Client: The target is the cell filamentation protein Fic from Bacillota, with this sequence: MENKFNLTREQNIFVAKRNIVDYIWKSANLEGIGVTYPETQAIYDGGIVNGLTVDSIIAINNLKYAWQFILENEGIDYDFKALCHLHKLTCDKLVLDNNLGKLRTTPVNIGGTNWKPMFPIESQIKEELDEILNQKDKTKTEIAIEIMLWIMRRQMFIDGNKRVAMLFANKIMIDNGCGIITIAQENQPMFYEKLIKYYETGDNKDLKEWLYETSIDGINLNDN

The starting minibinder is: NLNDEEFDKFEESIEKALERLKKKRERSGDKEENERLEKELRNLRDFLEFMQKERREWRKRKQ

A model of the two together, with the target as the first chain:
Amino acid sequence: MENKFNLTREQNIFVAKRNIVDYIWKSANLEGIGVTYPETQAIYDGGIVNGLTVDSIIAINNLKYAWQFILENEGIDYDFKALCHLHKLTCDKLVLDNNLGKLRTTPVNIGGTNWKPMFPIESQIKEELDEILNQKDKTKTEIAIEIMLWIMRRQMFIDGNKRVAMLFANKIMIDNGCGIITIAQENQPMFYEKLIKYYETGDNKDLKEWLYETSIDGINLNDN
Amino acid sequence: NLNDEEFDKFEESIEKALERLKKKRERSGDKEENERLEKELRNLRDFLEFMQKERREWRKRKQ
Repeated sequence: MENKFNLTREQNIFVAKRNIVDYIWKSANLEGIGVTYPETQAIYDGGIVNGLTVDSIIAINNLKYAWQFILENEGIDYDFKALCHLHKLTCDKLVLDNNLGKLRTTPVNIGGTNWKPMFPIESQIKEELDEILNQKDKTKTEIAIEIMLWIMRRQMFIDGNKRVAMLFANKIMIDNGCGIITIAQENQPMFYEKLIKYYETGDNKDLKEWLYETSIDGINLNDN
Repeated sequence: NLNDEEFDKFEESIEKALERLKKKRERSGDKEENERLEKELRNLRDFLEFMQKERREWRKRKQ
């Protein structure tokens, strides 16, 4: 799995900044927030939007701040502390304070399946994260997709696991000039179908390859 | 944050990509290829404009 884009980190940041409202809009829709692009732009700019719940507006603003964090902070390690910090940013005011940036202590149910995620144990999560990150035979694009899918399946937080997964993976993508992982609205139904299959089997191959083909944004500055 | 030299190099890279795509479109006779190249050209032009706007705003903040 080759890198689709070969940007500098700074170039990748500009790609993200230009499209940041679109990425937030797509991420919100993936979470089931029925927001339009103009409404997302208005919230991003600090404007007033009618017809949305307070929690939807908080979620979009939290995504704005989490994106700003990953764009502004080059030297942050890809570790458990970063996962928890991204959860604090994305879920601020949306979960109880005793769950914010902390592993869940209760079971979770996943819609559309009877499959149950493993209970989160910090030492196991740290080992699994390091194992994926330290693969020497894979590109940063492939590692970022694998990390994203692992975070989604691991379900270590009470809520916000997909948001944390995409932000964490995109930190890796941006830092390495690989583009941005984003799932277009027209692809979201198929994404969920493949995600449930991945959850049930533990086999990420089909979903990983499909995301690689459909869900990486960037600019091409070189001849191909 | 980019400095002026880094902005210049980035803009030059975008301009070179635009020139390559324009030449490819001039040589292309295929309708589907022309539509794809036109979309790529529009995307890179819009990106260059965005980059130039960001550079102007960066300069204002330095003053």

Consultant: Every structure and outcome here is a computed prediction, with no binding measurements behind it.

Client: In the binder, do Leu2 to Tyr and Glu54 to Leu leave binding intact?

Consultant: No, they impair predicted binding. Leu2 rests against the target's Glu10 and Phe14; tyrosine keeps Phe14 but trades Glu10 for a hydrogen bond to target Lys17. Position 54 still meets Phe14, but the binder's Phe7 and Phe50 lose that ring, which may explain the decline.

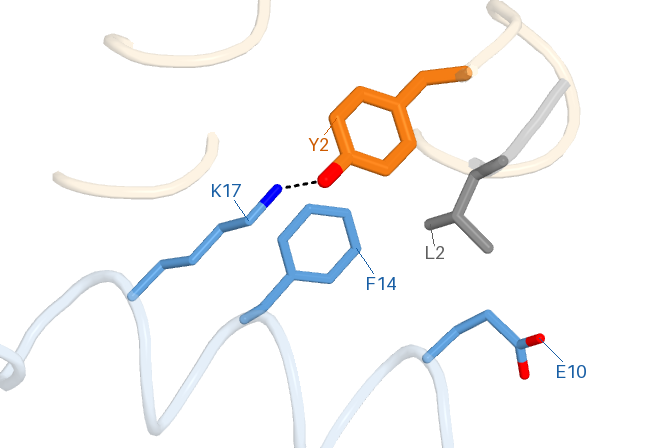
Leu2 to Tyr is shown with the old side chain gray, the new one orange, and target Glu10, Phe14 and Lys17 blue. Dashes in these pictures mark polar contacts in a single prediction; the text counts only contacts that most of the models share.

Client: What's the effect of Ile14 to Val with Glu54 to Met?

Consultant: Positive, in the prediction. The binder's Ile14 only grazes target Leu221, whereas the smaller valine settles against it, perhaps through a closer fit. Met54 touches target Phe14 as glutamate does. Neither substitution can be credited alone, and this variant becomes the parent sequence.

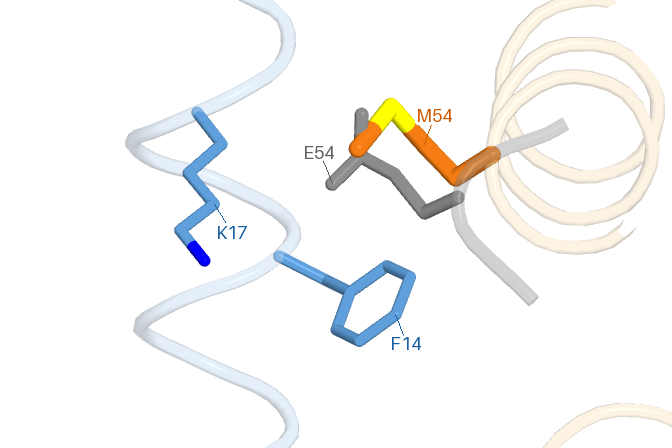
Glu54 to Met appears beside target Phe14 and Lys17.

Client: True or false: Phe10 to Thr with Arg20 to Met makes a weaker binder.

Consultant: True, it is predicted to be far weaker, with no reliable bound arrangement. In the parent sequence's first helix, Phe10 lies against target Gln11, Phe14 and Leu221, while Arg20 hydrogen-bonds to the Leu221 backbone and touches target Asp223. Threonine probably covers too little surface, and methionine's side chain cannot donate that bond.

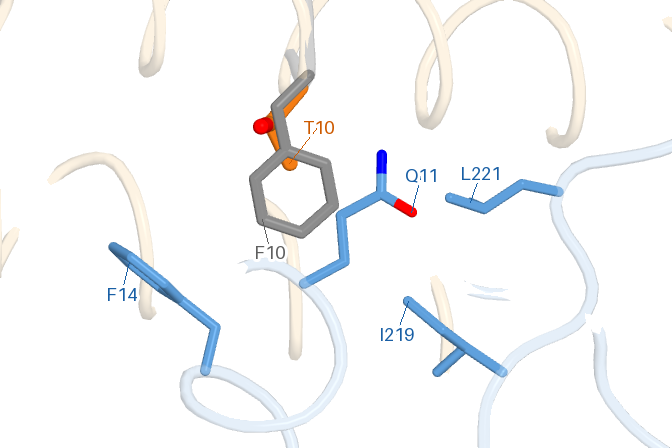
Phe10 to Thr is overlaid on the parent's pose, near target Gln11, Phe14, Ile219 and Leu221.

Client: Suppose we introduce Ser13 to Met and Phe47 to Leu. What happens to binding?

Consultant: It is expected to weaken. Met13 makes fuller contact with target Leu221 than serine does. In the second helix, Leu47 keeps phenylalanine's target partners, Phe14, Val15, Arg18 and Ile219, but binder Asn43 loses a hydrogen bond to Arg18. Leucine may fill this site less well than a ring.

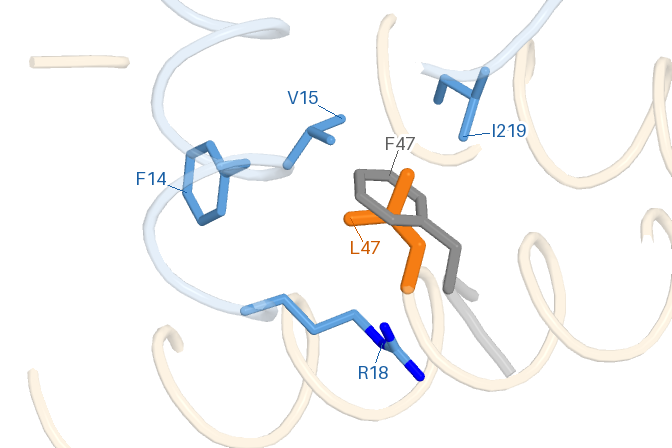
Phe47 to Leu is drawn among target Phe14, Val15, Arg18 and Ile219.

Client: If we make Ser13 to Trp and Lys24 to His, do we lose affinity?

Consultant: Yes, predicted affinity falls sharply, and the binder cannot be placed with confidence. Ser13 only brushes target Leu221, and Lys24 has no steady partner, so lost contacts explain little. Tryptophan may simply be too bulky here.

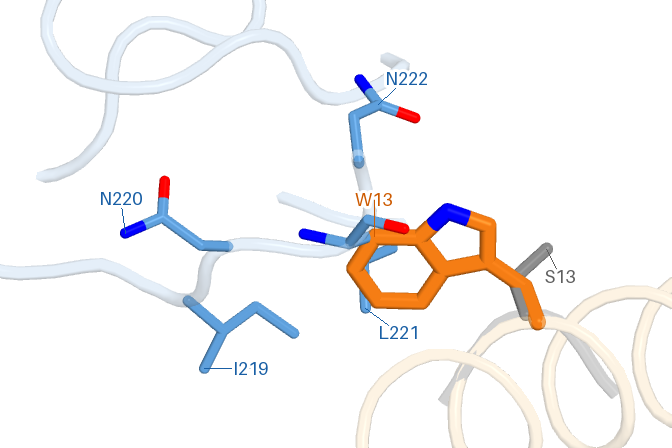
Ser13 to Trp is superimposed on the parent's pose beside target Ile219 through Asn222.

Client: Does binding survive Phe10 to Asp with Arg20 to Ile?

Consultant: No, modelled binding is severely impaired, and no convincing complex emerges. Aspartate would put a charge beside the target's hydrophobic Phe14 and Leu221, and isoleucine cannot replace arginine's hydrogen bond to the target backbone. Either could be responsible.

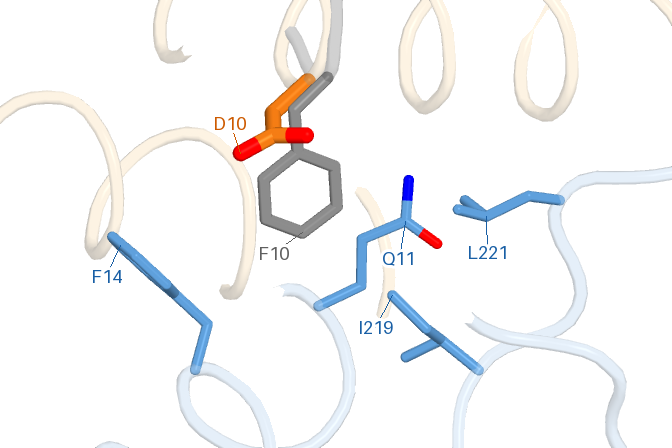
Phe10 to Asp is laid onto the parent's pose, with target Gln11, Phe14, Ile219 and Leu221.

Client: What's the effect of Glu40 to Asp and Phe50 to Asp?

Consultant: Neutral, as computed. Position 40 gives up only a glancing touch on target Asn220. Phe50 lies against target Phe14, Lys17 and Arg18; aspartate keeps only Arg18, adding a salt bridge. Binder Asn1 gains a hydrogen bond to Lys17 and binder Met54 reaches Arg18, while Asn43 loses a bond to that arginine. Gains and losses may cancel, and the parent sequence stays.

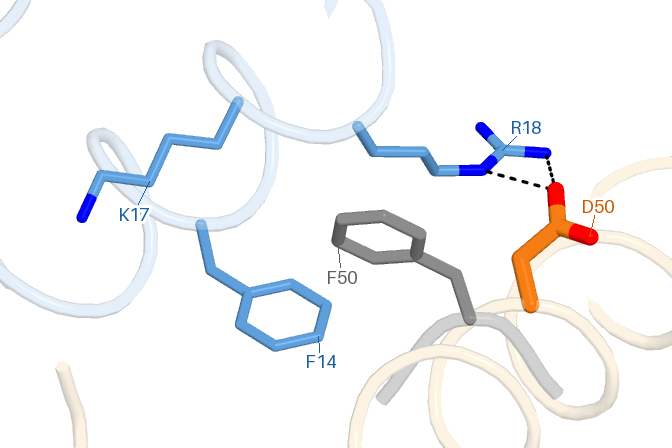
Phe50 to Asp is shown facing target Phe14, Lys17 and Arg18.

Client: True or false: Asn43 to Lys with Met51 to Leu weakens binding.

Consultant: False, predicted binding strengthens. Asn43 hydrogen-bonds to target Arg18, whereas the longer, positive lysine reaches a target loop, forming a salt bridge with Asp217 and a hydrogen bond to the Gly218 backbone. Leu51 preserves methionine's contact with target Phe14. The new polar contacts are a plausible cause, though lysine's effect is not isolated. Both substitutions enter the parent sequence.

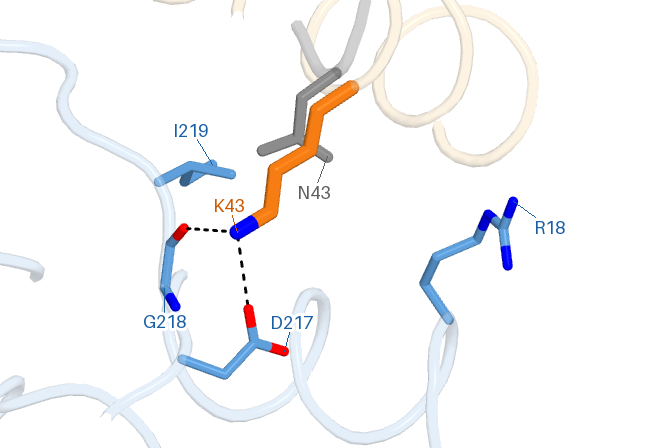
Asn43 to Lys appears with target Arg18, Asp217, Gly218 and Ile219.

Client: Suppose the binder takes Glu40 to Trp and Phe47 to Tyr. What follows?

Consultant: Binding is expected to weaken greatly. Trp40 swaps a faint touch on target Asn220 for contact with target Phe5 and Ile219. Tyr47 keeps the ring's partners and hydrogen-bonds to target Asn19, and binder Asp46 pairs with target Arg18. Yet the binder's Leu2 and Phe7 both leave target Phe14, suggesting that the added bulk disturbs more valuable packing.

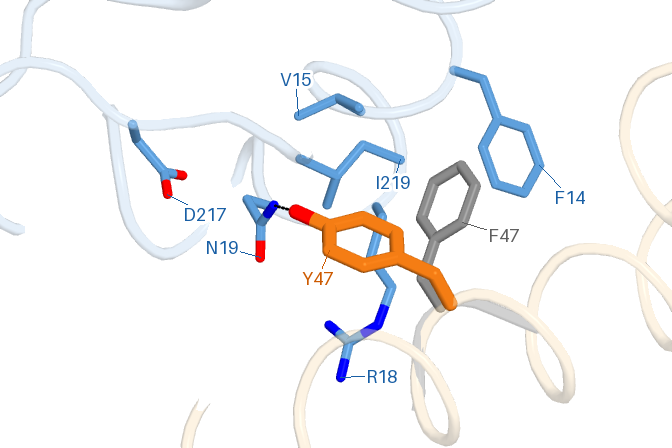
Phe47 to Tyr is drawn among target Phe14, Val15, Arg18, Asn19, Asp217 and Ile219.

Client: Do Phe10 to Asn and Ala17 to Glu cost us affinity?

Consultant: Yes, computed affinity drops steeply. In the parent sequence, Phe10 meets target Gln11 and Phe14, and Ala17 meets target Leu221. The variant docks differently, with Asn10 on the target's Met118 and Phe119, and Glu17 on its Ser123 and Gln124. Polar side chains probably suit the original hydrophobic patch poorly.

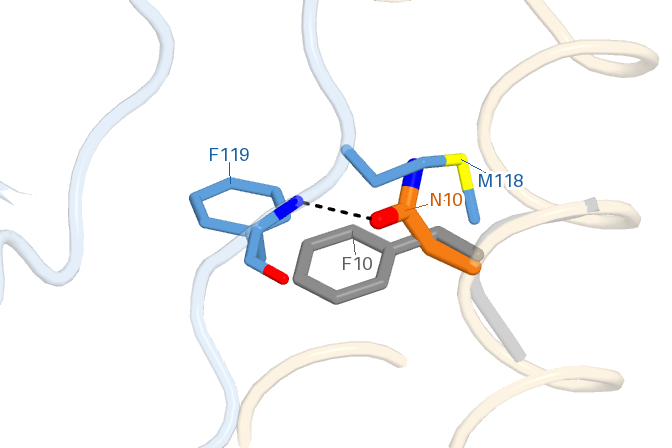
Phe10 to Asn is shown near target Met118 and Phe119, with the old binder laid onto the new pose.

Client: Do Phe10 to Leu and Lys43 to Arg leave binding intact?

Consultant: No, predicted binding suffers badly. Arg43 retains lysine's bonds, Leu10 keeps target Gln11 and Phe14 and adds target Glu10, and binder Ser13 hydrogen-bonds to Gln11. However, the binder's Leu2 loses Glu10 and its Phe47 loses target Arg18. These modest shifts don't fully explain so large a drop.

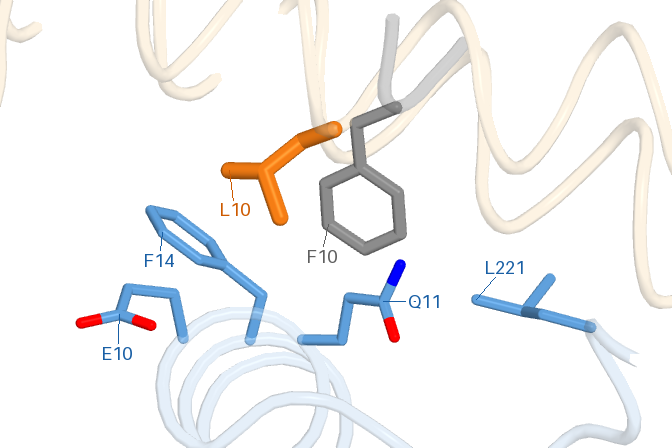
Phe10 to Leu appears beside target Glu10, Gln11, Phe14 and Leu221.

Client: What's the effect of Phe10 to Met with Phe47 to Leu?

Consultant: Negative, and strongly so in the prediction. Met10 keeps target Gln11 and Phe14, but binder positions 47 and 50 both lose Phe14. Binder Leu2 also leaves target Glu10, and Lys43 loses its bond to target Gly218. A new salt bridge from binder Asp46 to target Arg18 apparently cannot make up for removing the rings.

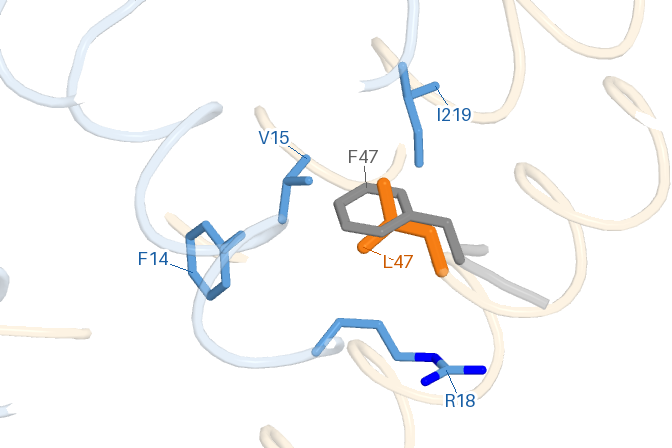
Phe47 to Leu is shown against target Phe14, Val15, Arg18 and Ile219.

Client: True or false: Arg20 to Lys with Lys43 to Leu gives a weaker binder.

Consultant: True, much weaker as modelled, with no trustworthy placement. Leucine cannot reproduce Lys43's bonds to target Asp217 and Gly218. Lys20 keeps the charge, but may be unable to hold both the target's Asp223 and its Leu221 backbone as arginine's broad tip does.

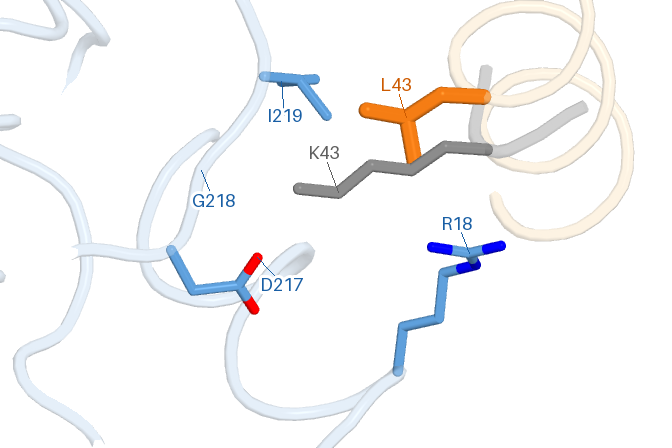
Lys43 to Leu is drawn near target Arg18, Asp217, Gly218 and Ile219.

Client: Suppose we introduce Leu2 to Phe and Leu51 to Lys. How does binding respond?

Consultant: It is predicted to weaken drastically, leaving no dependable pose. Both leucines lean on target Phe14, and Leu2 also touches target Glu10. Lysine would bring a charge into that hydrophobic cluster, and phenylalanine might crowd it.

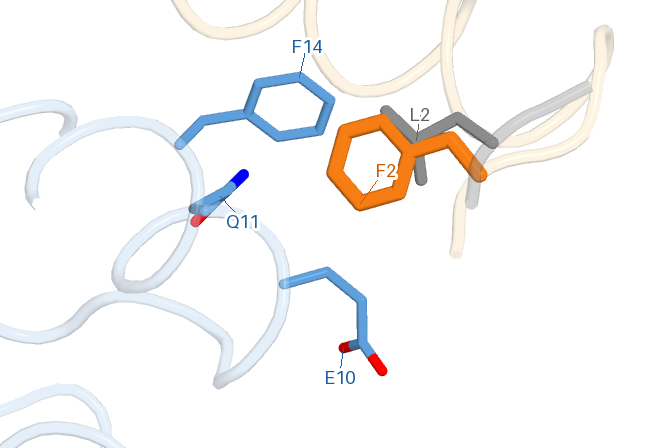
Leu2 to Phe appears with target Glu10, Gln11 and Phe14.

Client: If we make Asn1 to Gly and Met54 to Glu, do we lose affinity?

Consultant: No, we gain predicted affinity. At the binder's tip, Asn1 has no steady partner and glycine just skims target Glu10. Position 54 returns to its starting glutamate and still touches target Phe14. The contacts offer no clear explanation. Both substitutions join the parent sequence.

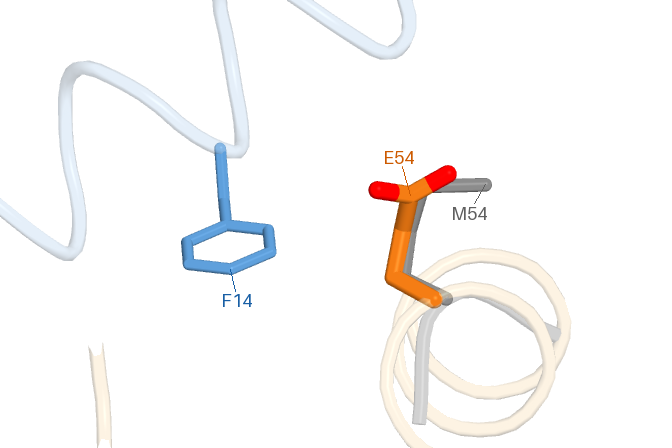
Met54 to Glu is shown beside target Phe14.

Client: Is binding preserved with Arg20 to Gln and Phe50 to His?

Consultant: No, computed binding is greatly impaired. Gln20 loses the hydrogen bond to target Leu221 and the salt bridge with target Asp223, hardly reaching that loop. His50 keeps the target's Phe14 and Arg18 but drops Lys17. Binder Phe7 and Leu44 also lose target Phe14 and Ile219, respectively, suggesting wider loosening.

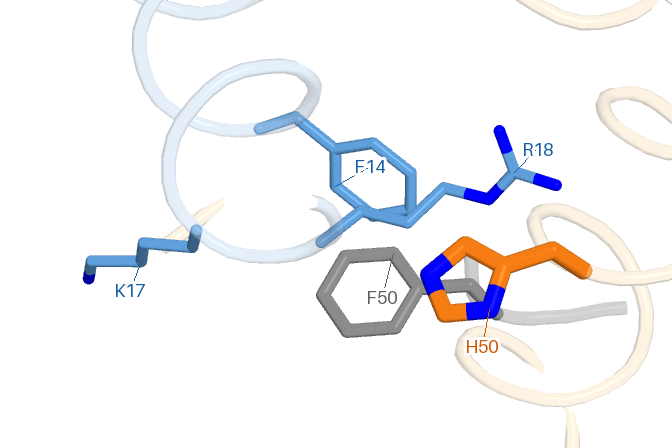
Phe50 to His is drawn with target Phe14, Lys17 and Arg18.

Client: And the effect of Arg20 to Gln with Glu54 to Asp?

Consultant: Negative, by a large predicted margin. Asp54 still meets target Phe14, while Gln20 touches target Asp223 without arginine's salt bridge or backbone hydrogen bond. That loss is the likelier cause, though the shorter aspartate may contribute.

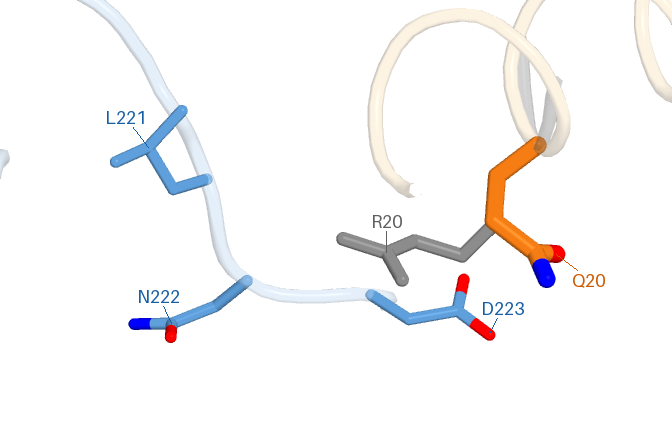
Arg20 to Gln appears alongside target Leu221, Asn222 and Asp223.

Client: Which design comes out best overall?

Consultant: The one carrying Asn1 to Gly, Ile14 to Val, Asn43 to Lys and Met51 to Leu. It is predicted to be far better than the start, with a confidently modelled interface: GLNDEEFDKFEESVEKALERLKKKRERSGDKEENERLEKELRKLRDFLEFLQKERREWRKRKQ

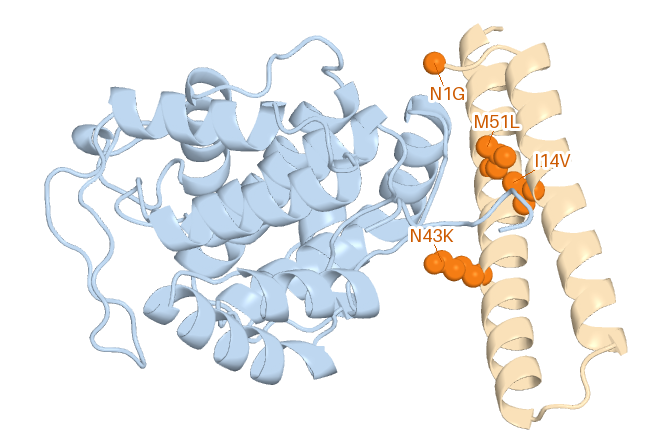
The whole final complex shows the target in pale blue and the binder in pale orange, with side chains that differ from the start as orange spheres.

Client: What does this target want from a binder?

Consultant: The predictions favor a largely hydrophobic cradle around target Phe14, built from the binder's Leu2, Phe7, Phe10, Phe47, Phe50 and Leu51. Phenylalanine looks preferable at 10 and 47, whereas 50 accepts aspartate in one variant and 54 need not be hydrophobic.

Along the target's loop, they favor binder Ala17 and Leu44 against Leu221 and Ile219, flanked by two positive side chains: Arg20 for target Asp223 and the Leu221 backbone, and Lys43 for target Asp217 and the Gly218 backbone.

They disfavor replacing binder Phe10 or Arg20, adding bulk at 13, placing a ring at 2 or lysine at 51, and gaining peripheral contacts at the expense of packing around target Phe14. Because the substitutions all come in pairs, each preference remains an inference.